# Designing an antibody Fv against ferrous iron transport protein A

The target is ferrous iron transport protein A from a Nitrososphaeria archaeon: MVERSMDYDAGSKPLNVYPLSIIEEGKTVKIVKIVGGRGLVRRLYEIGLLPGAEIQVLRNSKHGPVIIRNSLSGTFSLGFGVAKKIMVEVMQ

The starting binder, with heavy (HC) and light (LC) chains each numbered sequentially: VH: EVQLVESGGGLVQPGGSLRLSCAASGFTSDFDLIHWVRQAPGKGLEWVGAIWWDDGDTNYADSVKGRFTISADTSKNTAYLQMNSLRAEDTAVYYCARSFIFINLGALDYWGQGTLVTVSS VL: DIQMTQSPSSLSASVGDRVTITCRASQVIIYYLAWYQQKPGKAPKLLIYAASRLQSGVPSRFSGSGSGTDFTLTISSLQPEDFATYYCQQDYIDPYTFGQGTKVEIK

Folding the sequences together gives this model.
């Protein structure tokens, strides 16, 4: 299943956590962690993207912006470099 | 098996420069970030900065911003810490360490053995 | 920056004792907290990540608890090899700051 670990060379207890930048279109994910400093975290917080938030990936070409929907705050375009710093857990 | 080895430490005068290397071997594709952490003699650990292995994006502690630069050459599986305008308070053992979010959410699970930098006139 | 304050700075204990070390963050860090052990002349070793998850290969006498700002490392029955310095580190928002350390000494 797609929510299974993609990378098995990481050891005995892999987490089900992935960069948002690689999440397939149509998937709903929950933000686990934002890997960055206060400025990045604050900007994402302002649009509802914080740990625990659920978002749906609407478009991801894997080499351009990732389009997401946050049910509380709307639809946003995230640059690829930003999306790779948002760690998510795939829901069903 | 992941191994990290620091090198390039030594004695340098205040105001001088030094470049440290962090050579990685084993499963180097398992890195999200390479971190530099230092420890002054008899003191605690201080995070210095980190680099994203894949695109080279960096962040630094305020104590070193503008003086230290982290870079990587993925073709050589090596990260670097360029230290400029060195001060006595930069005297420390410098460690490199990796994080891999998939395994432990960014905790530092593999560390090198460290290299000593002494800044002294 | 998020400041990490450990208590105590040092302690003396006997083999078999239960040891508790605390770490307080100056801001909420949820559970993004790791604990490390360091012996003299050696690199730190990861013990606990995500506040309470035991790193592979670490003895089960080590445990972590807490969330938000207050965290605890517990060694349920101190062994001779556990005499070392222990550090907490937040990995929530860079710079990823460490606590000042807690030295555990044999009584």
């Amino acid at each position: 299943m797609v929510e299974r670990s993609m990378d098995y060379d990481a050891g005995s207890k892999p987490l089900n956590v992935y960069p948002l930048s690689i999440i397939e279109e149509g998937k709903t994910v929950k933000i686990v962690k934002i890997v960055g400093g206060r400025g990045l975290v604050r900007r994402l917080y302002e649009i509802g993207l914080l740990p625990g938030a659920e978002i749906q990936v609407l478009r991801n070409s894997k080499h351009g912006p990732v389009i997401i929907r946050n049910s509380l705050s709307g639809t946003f375009s995230l640059g690829f470099g930003v999306a790779k710093k948002i760690m998510v857990e795939v829901m069903q | 098996e992941v191994q990290l080895v620091e090198s390039g430490g030594g004695l340098v005068q205040p105001g001088g420069s030094l470049r440290l290397s962090c050579a990685a071997s084993g499963f180097t594709s398992d890195f999200d970030l390479i971190h530099w952490v230092r420890q002054a003699p008899g003191k605690g650990l201080e995070w210095v900065g980190a680099i994203w292995w894949d695109d080279g994006d960096t962040n630094y502690a305020d104590s070193v911003k503008g003086r230290f630069t982290i870079s990587a050459d993925t073709s050589k599986n090596t990260a670097y810490l360029q230290m400029n305008s060195l001060r006595a308070e930069d005297t420390a053992v410098y460690y490199c360490a990796r994080s891999f979010i998939f395994i432990n959410l960014g905790a530092l699970d593999y560390w090198g053995q460290g290299t000593l930098v002494t800044v002294s006139s | 920056d998020i400041q990490m304050t450990q208590s105590p700075s040092s302690l003396s204990a006997s083999v078999g004792d239960r040891v508790t070390i605390t770490c307080r963050a100056s801001q909420v860090i949820i559970y993004y907290l790791a604990w490390y052990q360091q012996k003299p002349g050696k690199a730190p070793k990861l013990l606990i990540y995500a506040a309470s998850r035991l790193q592979s290969g670490v003895p089960s006498r080590f445990s972590g608890s807490g969330s938000g700002t207050d965290f605890t490392l517990t060694i349920s029955s101190l062994q001779p090899e556990d005499f070392a310095t222990y550090y907490c580190q937040q990995d929530y928002i860079d710079p990823y700051t460490f606590g000042q350390g807690t030295k555990v000494e044999i009584k």

All structures and outcomes here are computed by a structural model and have not been measured.

## HC Phe102→Ile

HC Phe102 packs against target Pro14 and Tyr18 and makes a backbone hydrogen bond with Leu15. Would Ile tighten or loosen the grip?

Loosen it, the model predicts. The binder shifts and Ile102 reaches only target Pro19, so the lost contacts probably matter in this pose.

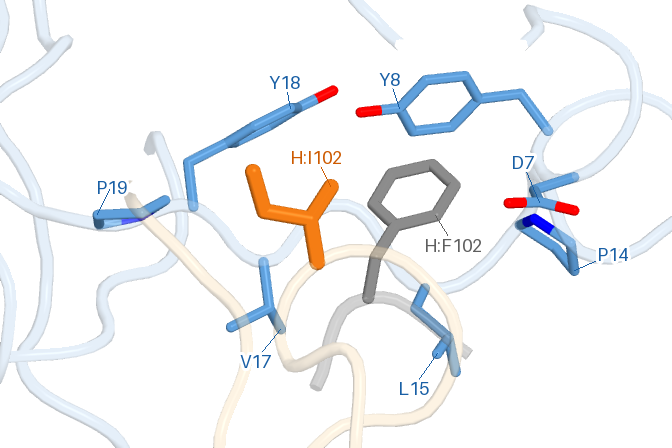
HC Phe102→Ile near target Pro14, Leu15, Tyr18 and Pro19, with the old side chain gray, the new orange and target residues blue. Here and below, any dashes link polar atoms that lie close in one sampled model; some don't hold up in repeat predictions, and the text doesn't count them.

## HC Asp54→Tyr and LC Tyr31→His

HC Asp54 forms a salt bridge with target Lys84, while LC Tyr31 grazes Val32. Would this variant bind any differently from the running best?

Yes, far more weakly, by prediction. No reliable pose emerges, so contacts cannot explain the drop.

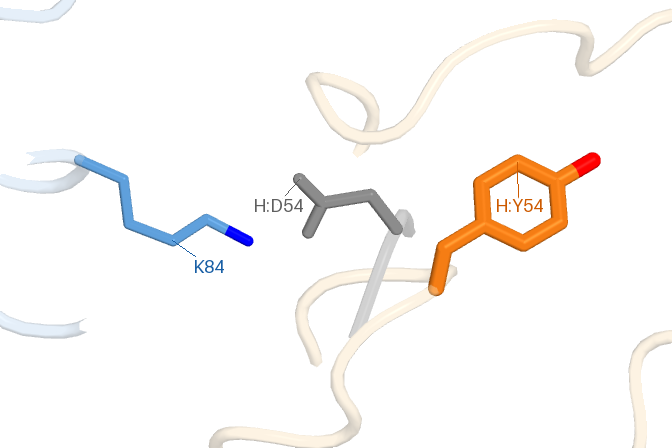
HC Asp54→Tyr with target Lys84.

## HC Asp54→Gly and LC Tyr96→Ile

HC Asp54 pairs with target Lys84, and LC Tyr96 brushes Val35 and Gly36. Is binding preserved with Gly and Ile?

No, predicted binding is reduced. Neither new residue holds a contact, and in the shifted pose HC Trp52 leaves target Lys85. Either substitution could be responsible.

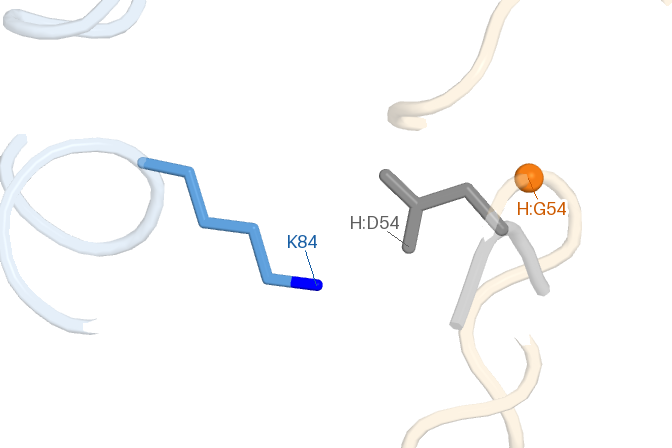
HC Asp54→Gly with target Lys84.

## LC Tyr32→Phe

LC Tyr32, in CDR-L1, hydrogen-bonds to the target's Val32 backbone and packs against Lys33. Would removing its hydroxyl tighten or loosen the grip?

Tighten it greatly, the model predicts, making this the running best. Phe packs against both residues, and the binder resettles: HC Asp30 and Phe31 reach target Lys84, and HC Asp55 pairs with Lys85. The hydroxyl may have held a less favorable pose.

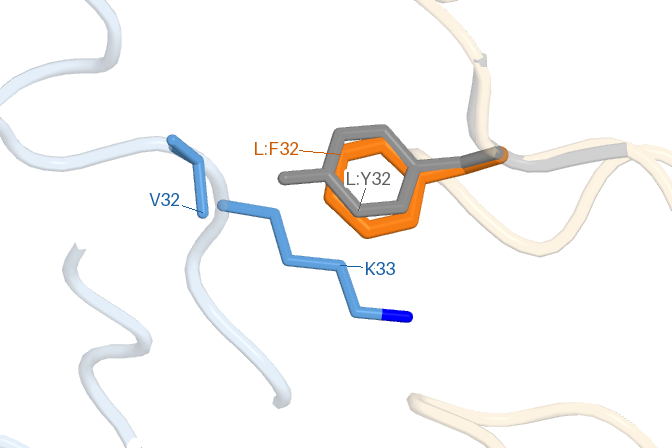
LC Tyr32→Phe with target Val32 and Lys33, the old binder laid onto the new pose.

## LC Ser52→Thr and LC Asp91→Asn

LC Ser52 has no stable contact, while LC Asp91 holds target Lys33 by a salt bridge and a backbone hydrogen bond. Would this pair change binding?

Yes, it is predicted to weaken. Neutral Asn keeps only the hydrogen bond and Thr adds no contact, so the missing charge is the likelier cause.

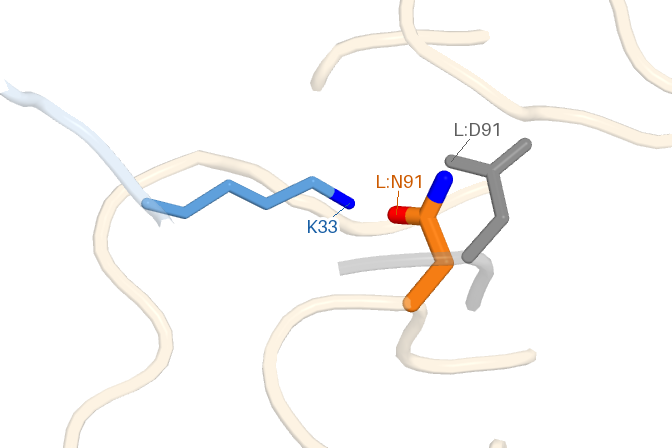
LC Asp91→Asn with target Lys33.

## HC Phe31→Tyr and LC Ile93→Ala

HC Phe31 rests on target Pro19 and Lys84, while LC Ile93 now lacks a lasting contact. Does binding survive these substitutions?

It survives and improves in the model, and both carry forward. Tyr keeps the packing and adds a hydrogen bond to target Ser21. That plausibly helps, though Ala93, also out of contact, may contribute indirectly.

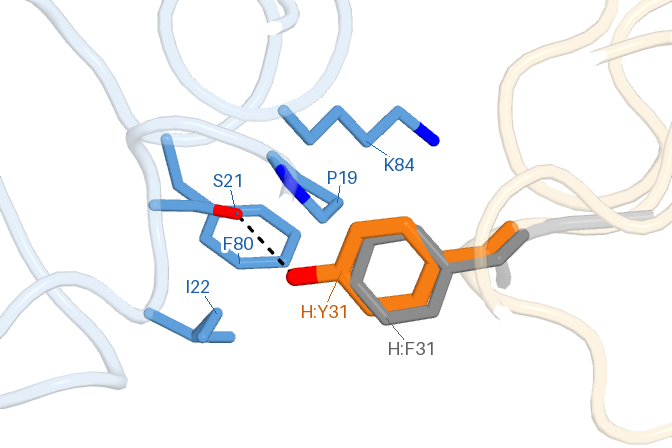
HC Phe31→Tyr with target Pro19, Ser21 and Lys84.

## HC Tyr31→Gln and LC Asp91→Phe

HC Tyr31 touches target Pro19, Ser21 and Lys84, and LC Asp91 pairs with Lys33. Would Gln and Phe tighten or loosen the grip?

The predicted grip is far looser. Gln retains only Pro19, Phe cannot form the salt bridge, and the pose moves. Weakening two anchors together probably explains it.

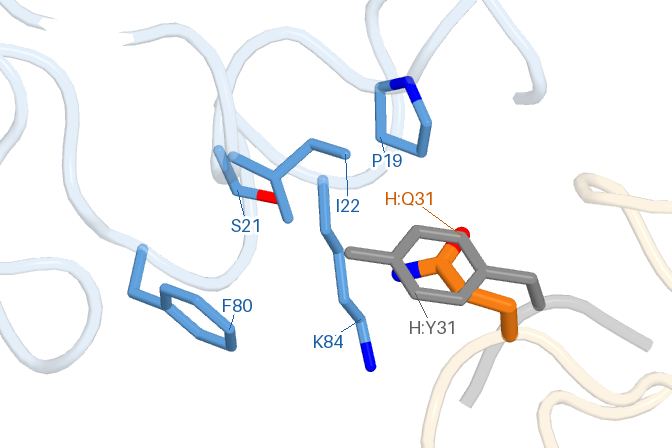
HC Tyr31→Gln with target Pro19, Ser21 and Lys84.

## HC Asp30→Gln and LC Ile30→Leu

HC Asp30 packs against target Phe80 and makes a backbone hydrogen bond with Lys84, while LC Ile30 skims Val32. Would this variant bind any differently?

No, the prediction is essentially unchanged, and the running best stays. Gln keeps both contacts, and Leu packs against target Val32.

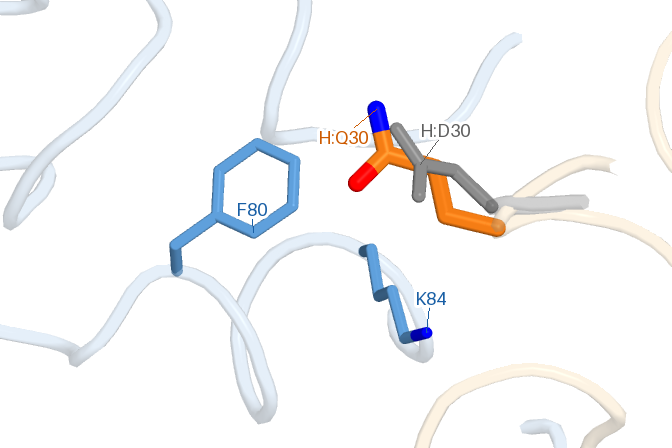
HC Asp30→Gln with target Phe80 and Lys84.

## LC Ile30→Leu

LC Ile30 only skims target Val32. Is binding preserved with Leu alone?

Yes, modelled binding is essentially preserved. Leu packs against that valine, apparently adding too little to matter.

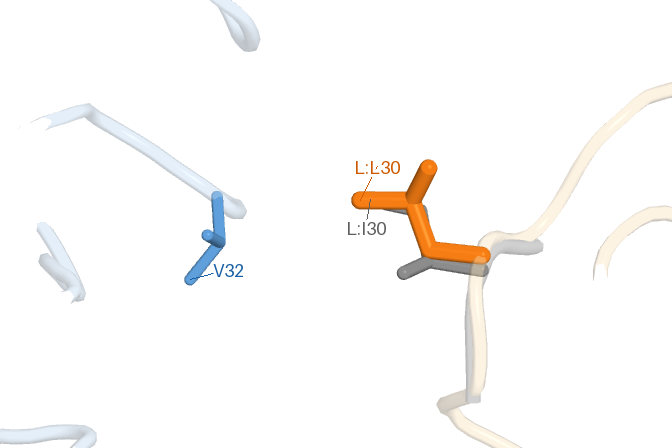
LC Ile30→Leu with target Val32.

## LC Arg53→Met and LC Asp91→Ile

LC Arg53 hydrogen-bonds to the backbone of target Lys13 and Pro14 and packs against both and Leu15. LC Asp91 pairs with Lys33. Would two nonpolar replacements tighten or loosen the grip?

Loosen it, according to the model. Met keeps only Leu15, and Ile loses the salt bridge. Both losses of polar contact may count.

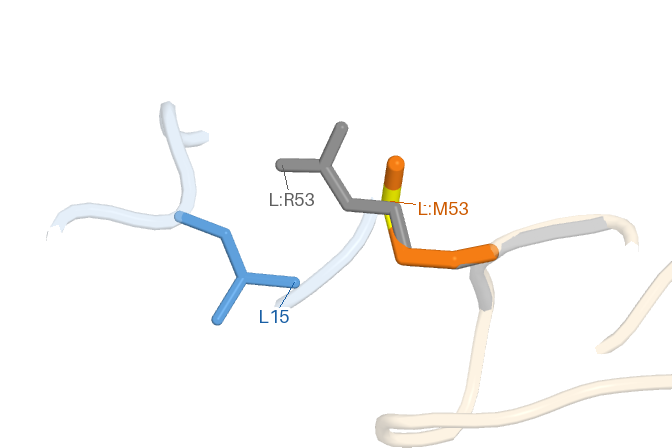
LC Arg53→Met with target Leu15, the old binder laid onto the new pose.

## HC Asp54→Ser

HC Asp54, in CDR-H2, makes a salt bridge with target Lys84. Would Ser change binding?

No, essentially no difference is predicted. Ser hydrogen-bonds to the lysine instead, suggesting this charge is dispensable, perhaps because HC Asp55 is also nearby.

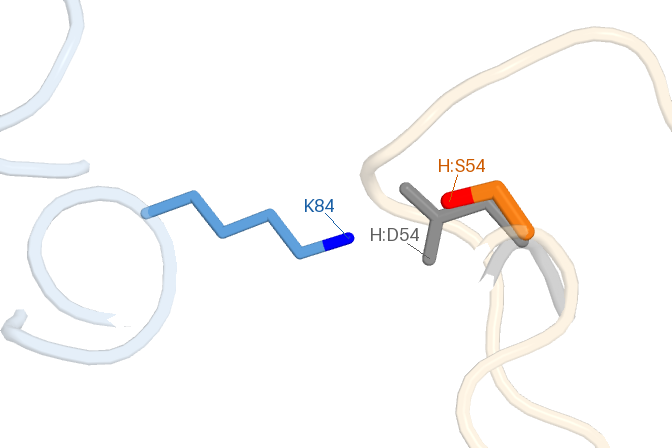
HC Asp54→Ser with target Lys84.

## HC Trp52→Asn and LC Phe32→His

HC Trp52 lies against target Val35, Lys84 and Lys85, and LC Phe32 against Val32 and Lys33. Is binding preserved in this variant?

No, predicted binding falls sharply. The model finds no dependable pose, leaving no contacts to interpret, though losing two hydrophobic surfaces is a plausible cause.

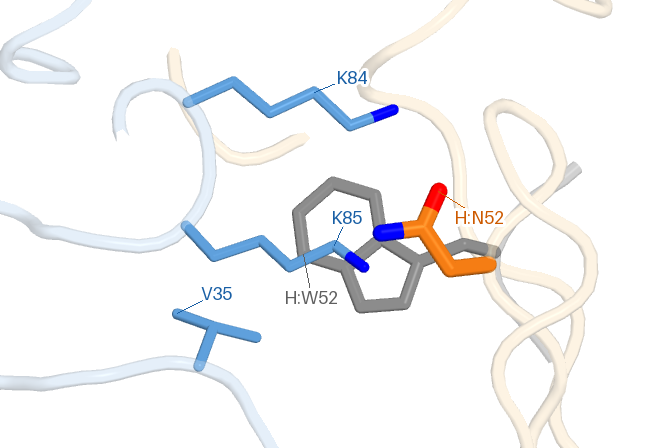
HC Trp52→Asn with target Val35, Lys84 and Lys85, the variant laid onto the earlier design's pose.

## LC Leu54→Val

LC Leu54, in CDR-L2, makes no consistent target contact. Would Val tighten or loosen the grip?

Likely neither, the model says. Val also stays out of contact.

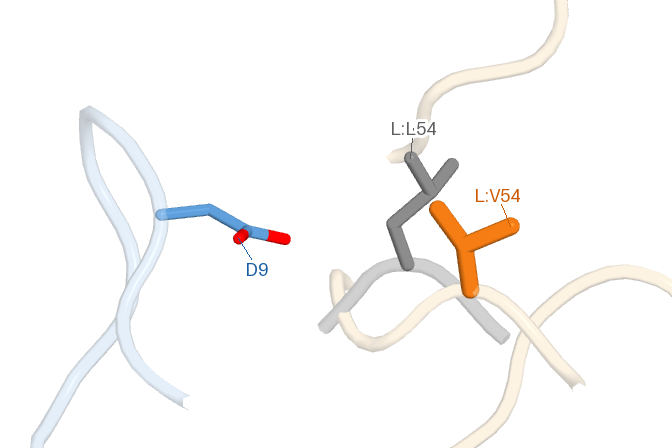
LC Leu54→Val with target Asp9.

## HC Asp30→Val and HC Asp54→Gln

HC Asp30 touches target Phe80 and Lys84, and HC Asp54 pairs with Lys84. Would removing both charges alter binding?

No, computed binding is about the same. Val keeps the contacts while Gln holds none, again suggesting that the salt bridge is optional.

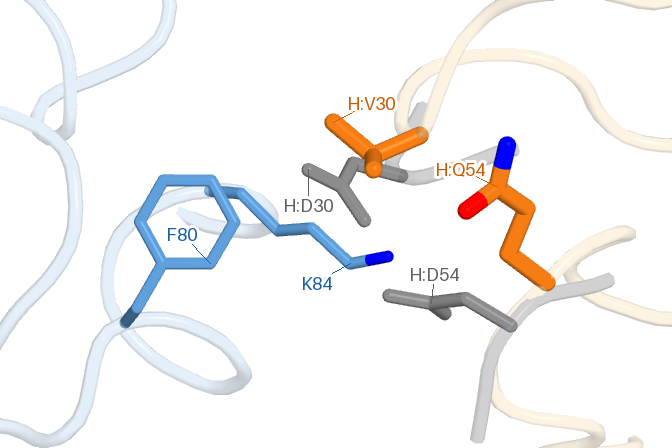
HC Asp30→Val and HC Asp54→Gln with target Phe80 and Lys84.

## LC Phe32→His

LC Phe32 packs against target Val32 and Lys33. Is binding preserved with His alone?

No, it is predicted to drop greatly. His touches the same residues, but HC Leu105 loses its backbone hydrogen bond with Lys33, and other contacts rearrange. Since Phe also beats Tyr, this site seems to prefer a wholly nonpolar ring.

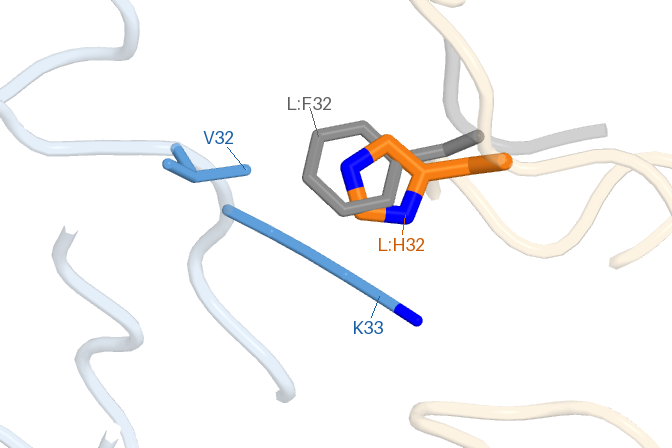
LC Phe32→His with target Val32 and Lys33.

## HC Asp30→Tyr

HC Asp30 meets target Phe80 and Lys84. Would a bulky Tyr tighten or loosen the grip?

Neither, by prediction. Both contacts persist, probably because they depend little on the side chain.

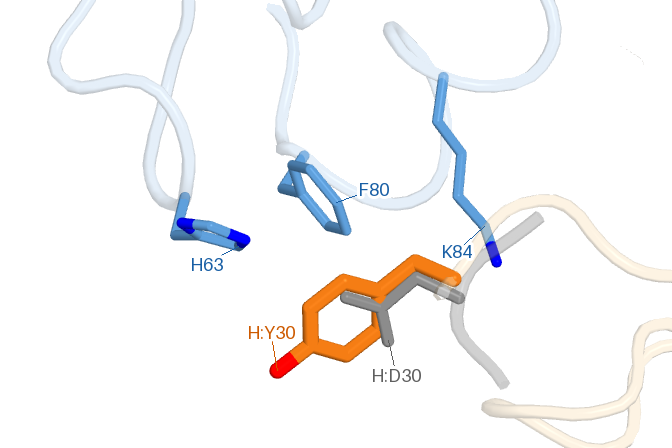
HC Asp30→Tyr with target His63, Phe80 and Lys84.

## HC Asp30→Ala and LC Tyr31→Gly

HC Asp30 touches target Phe80 and Lys84, and LC Tyr31 now packs against Leu15. Would shrinking both change binding?

Yes, the model expects weaker binding. Ala keeps its contacts, but Gly scarcely reaches Leu15, and LC Asp91 loses its salt bridge with target Lys33. Given the tolerance at HC position 30, Gly is the likelier cause.

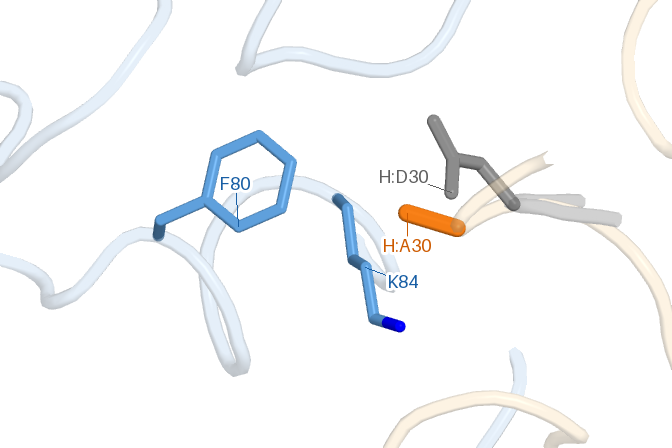
HC Asp30→Ala with target Phe80 and Lys84.

## HC Phe102→Ile and LC Asp94→Ser

HC Phe102 now rests on target Pro19 and Ile22, while LC Asp94 brushes Gly36 and Gly37. Is binding preserved with Ile and Ser?

Preserved and improved, the model predicts, and both are kept. Ile retains Pro19, HC Tyr31 takes up Ile22, and Ser grazes Gly36. Ile may cost less than before because Phe102 had already lost its bond with target Leu15, but neither substitution can be credited alone.

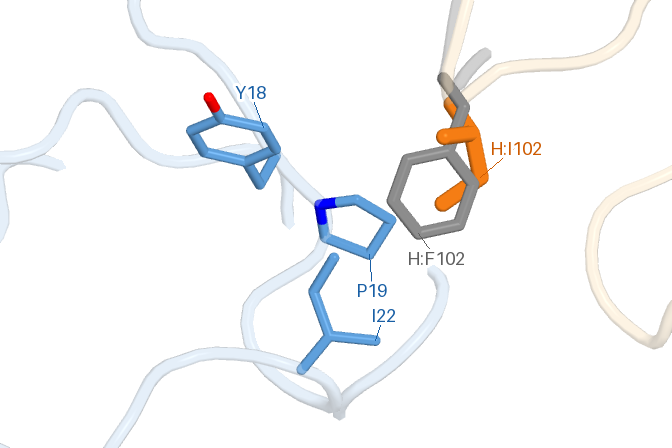
HC Phe102→Ile with target Tyr18, Pro19 and Ile22.

## The resulting design

The overall best carries HC Phe31→Tyr and Phe102→Ile with LC Tyr32→Phe, Ile93→Ala and Asp94→Ser. It is predicted to bind far better than the start, with a confidently modelled interface.

Its sequence is: VH: EVQLVESGGGLVQPGGSLRLSCAASGFTSDYDLIHWVRQAPGKGLEWVGAIWWDDGDTNYADSVKGRFTISADTSKNTAYLQMNSLRAEDTAVYYCARSFIIINLGALDYWGQGTLVTVSS VL: DIQMTQSPSSLSASVGDRVTITCRASQVIIYFLAWYQQKPGKAPKLLIYAASRLQSGVPSRFSGSGSGTDFTLTISSLQPEDFATYYCQQDYASPYTFGQGTKVEIK

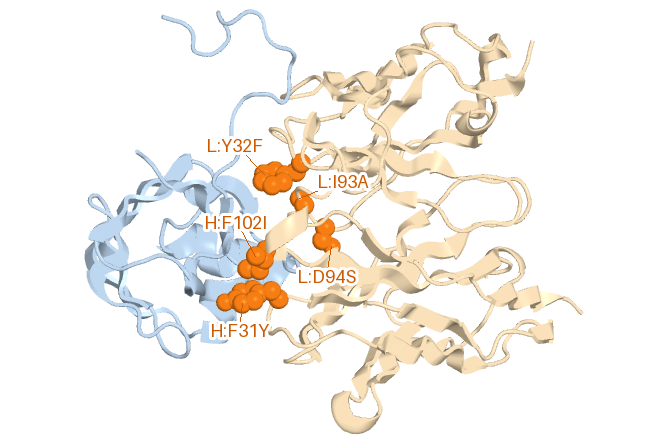
The final complex, with the target pale blue, the binder pale orange and side chains that differ from the start as orange spheres.

## What this target wants from a binder

Around target Val32 and Lys33, the predictions favor a nonpolar ring at LC position 32 and an acid at LC position 91. At HC position 31 they favor Tyr, which packs against target Pro19, Ile22 and Lys84 while hydrogen-bonding to Ser21.

They also favor keeping HC Trp52 against target Val35, Lys84 and Lys85, and LC Tyr31 and Arg53 along the Lys13 to Leu15 loop, though this evidence comes from paired substitutions. HC Asp55 and Asp57 complement target Lys84 and Lys85, and HC Ile101 and Ile102 cover Pro19 with hydrophobic side chains. Of these, only position 102 was varied, and its preference seems to depend on context.

HC position 30 is permissive, and HC position 54 accepts Ser or Gln. The predictions argue against polar rings at LC position 32, neutralizing LC Asp91, and stripping away the aromatic side chains at HC positions 31 and 52 or LC position 31.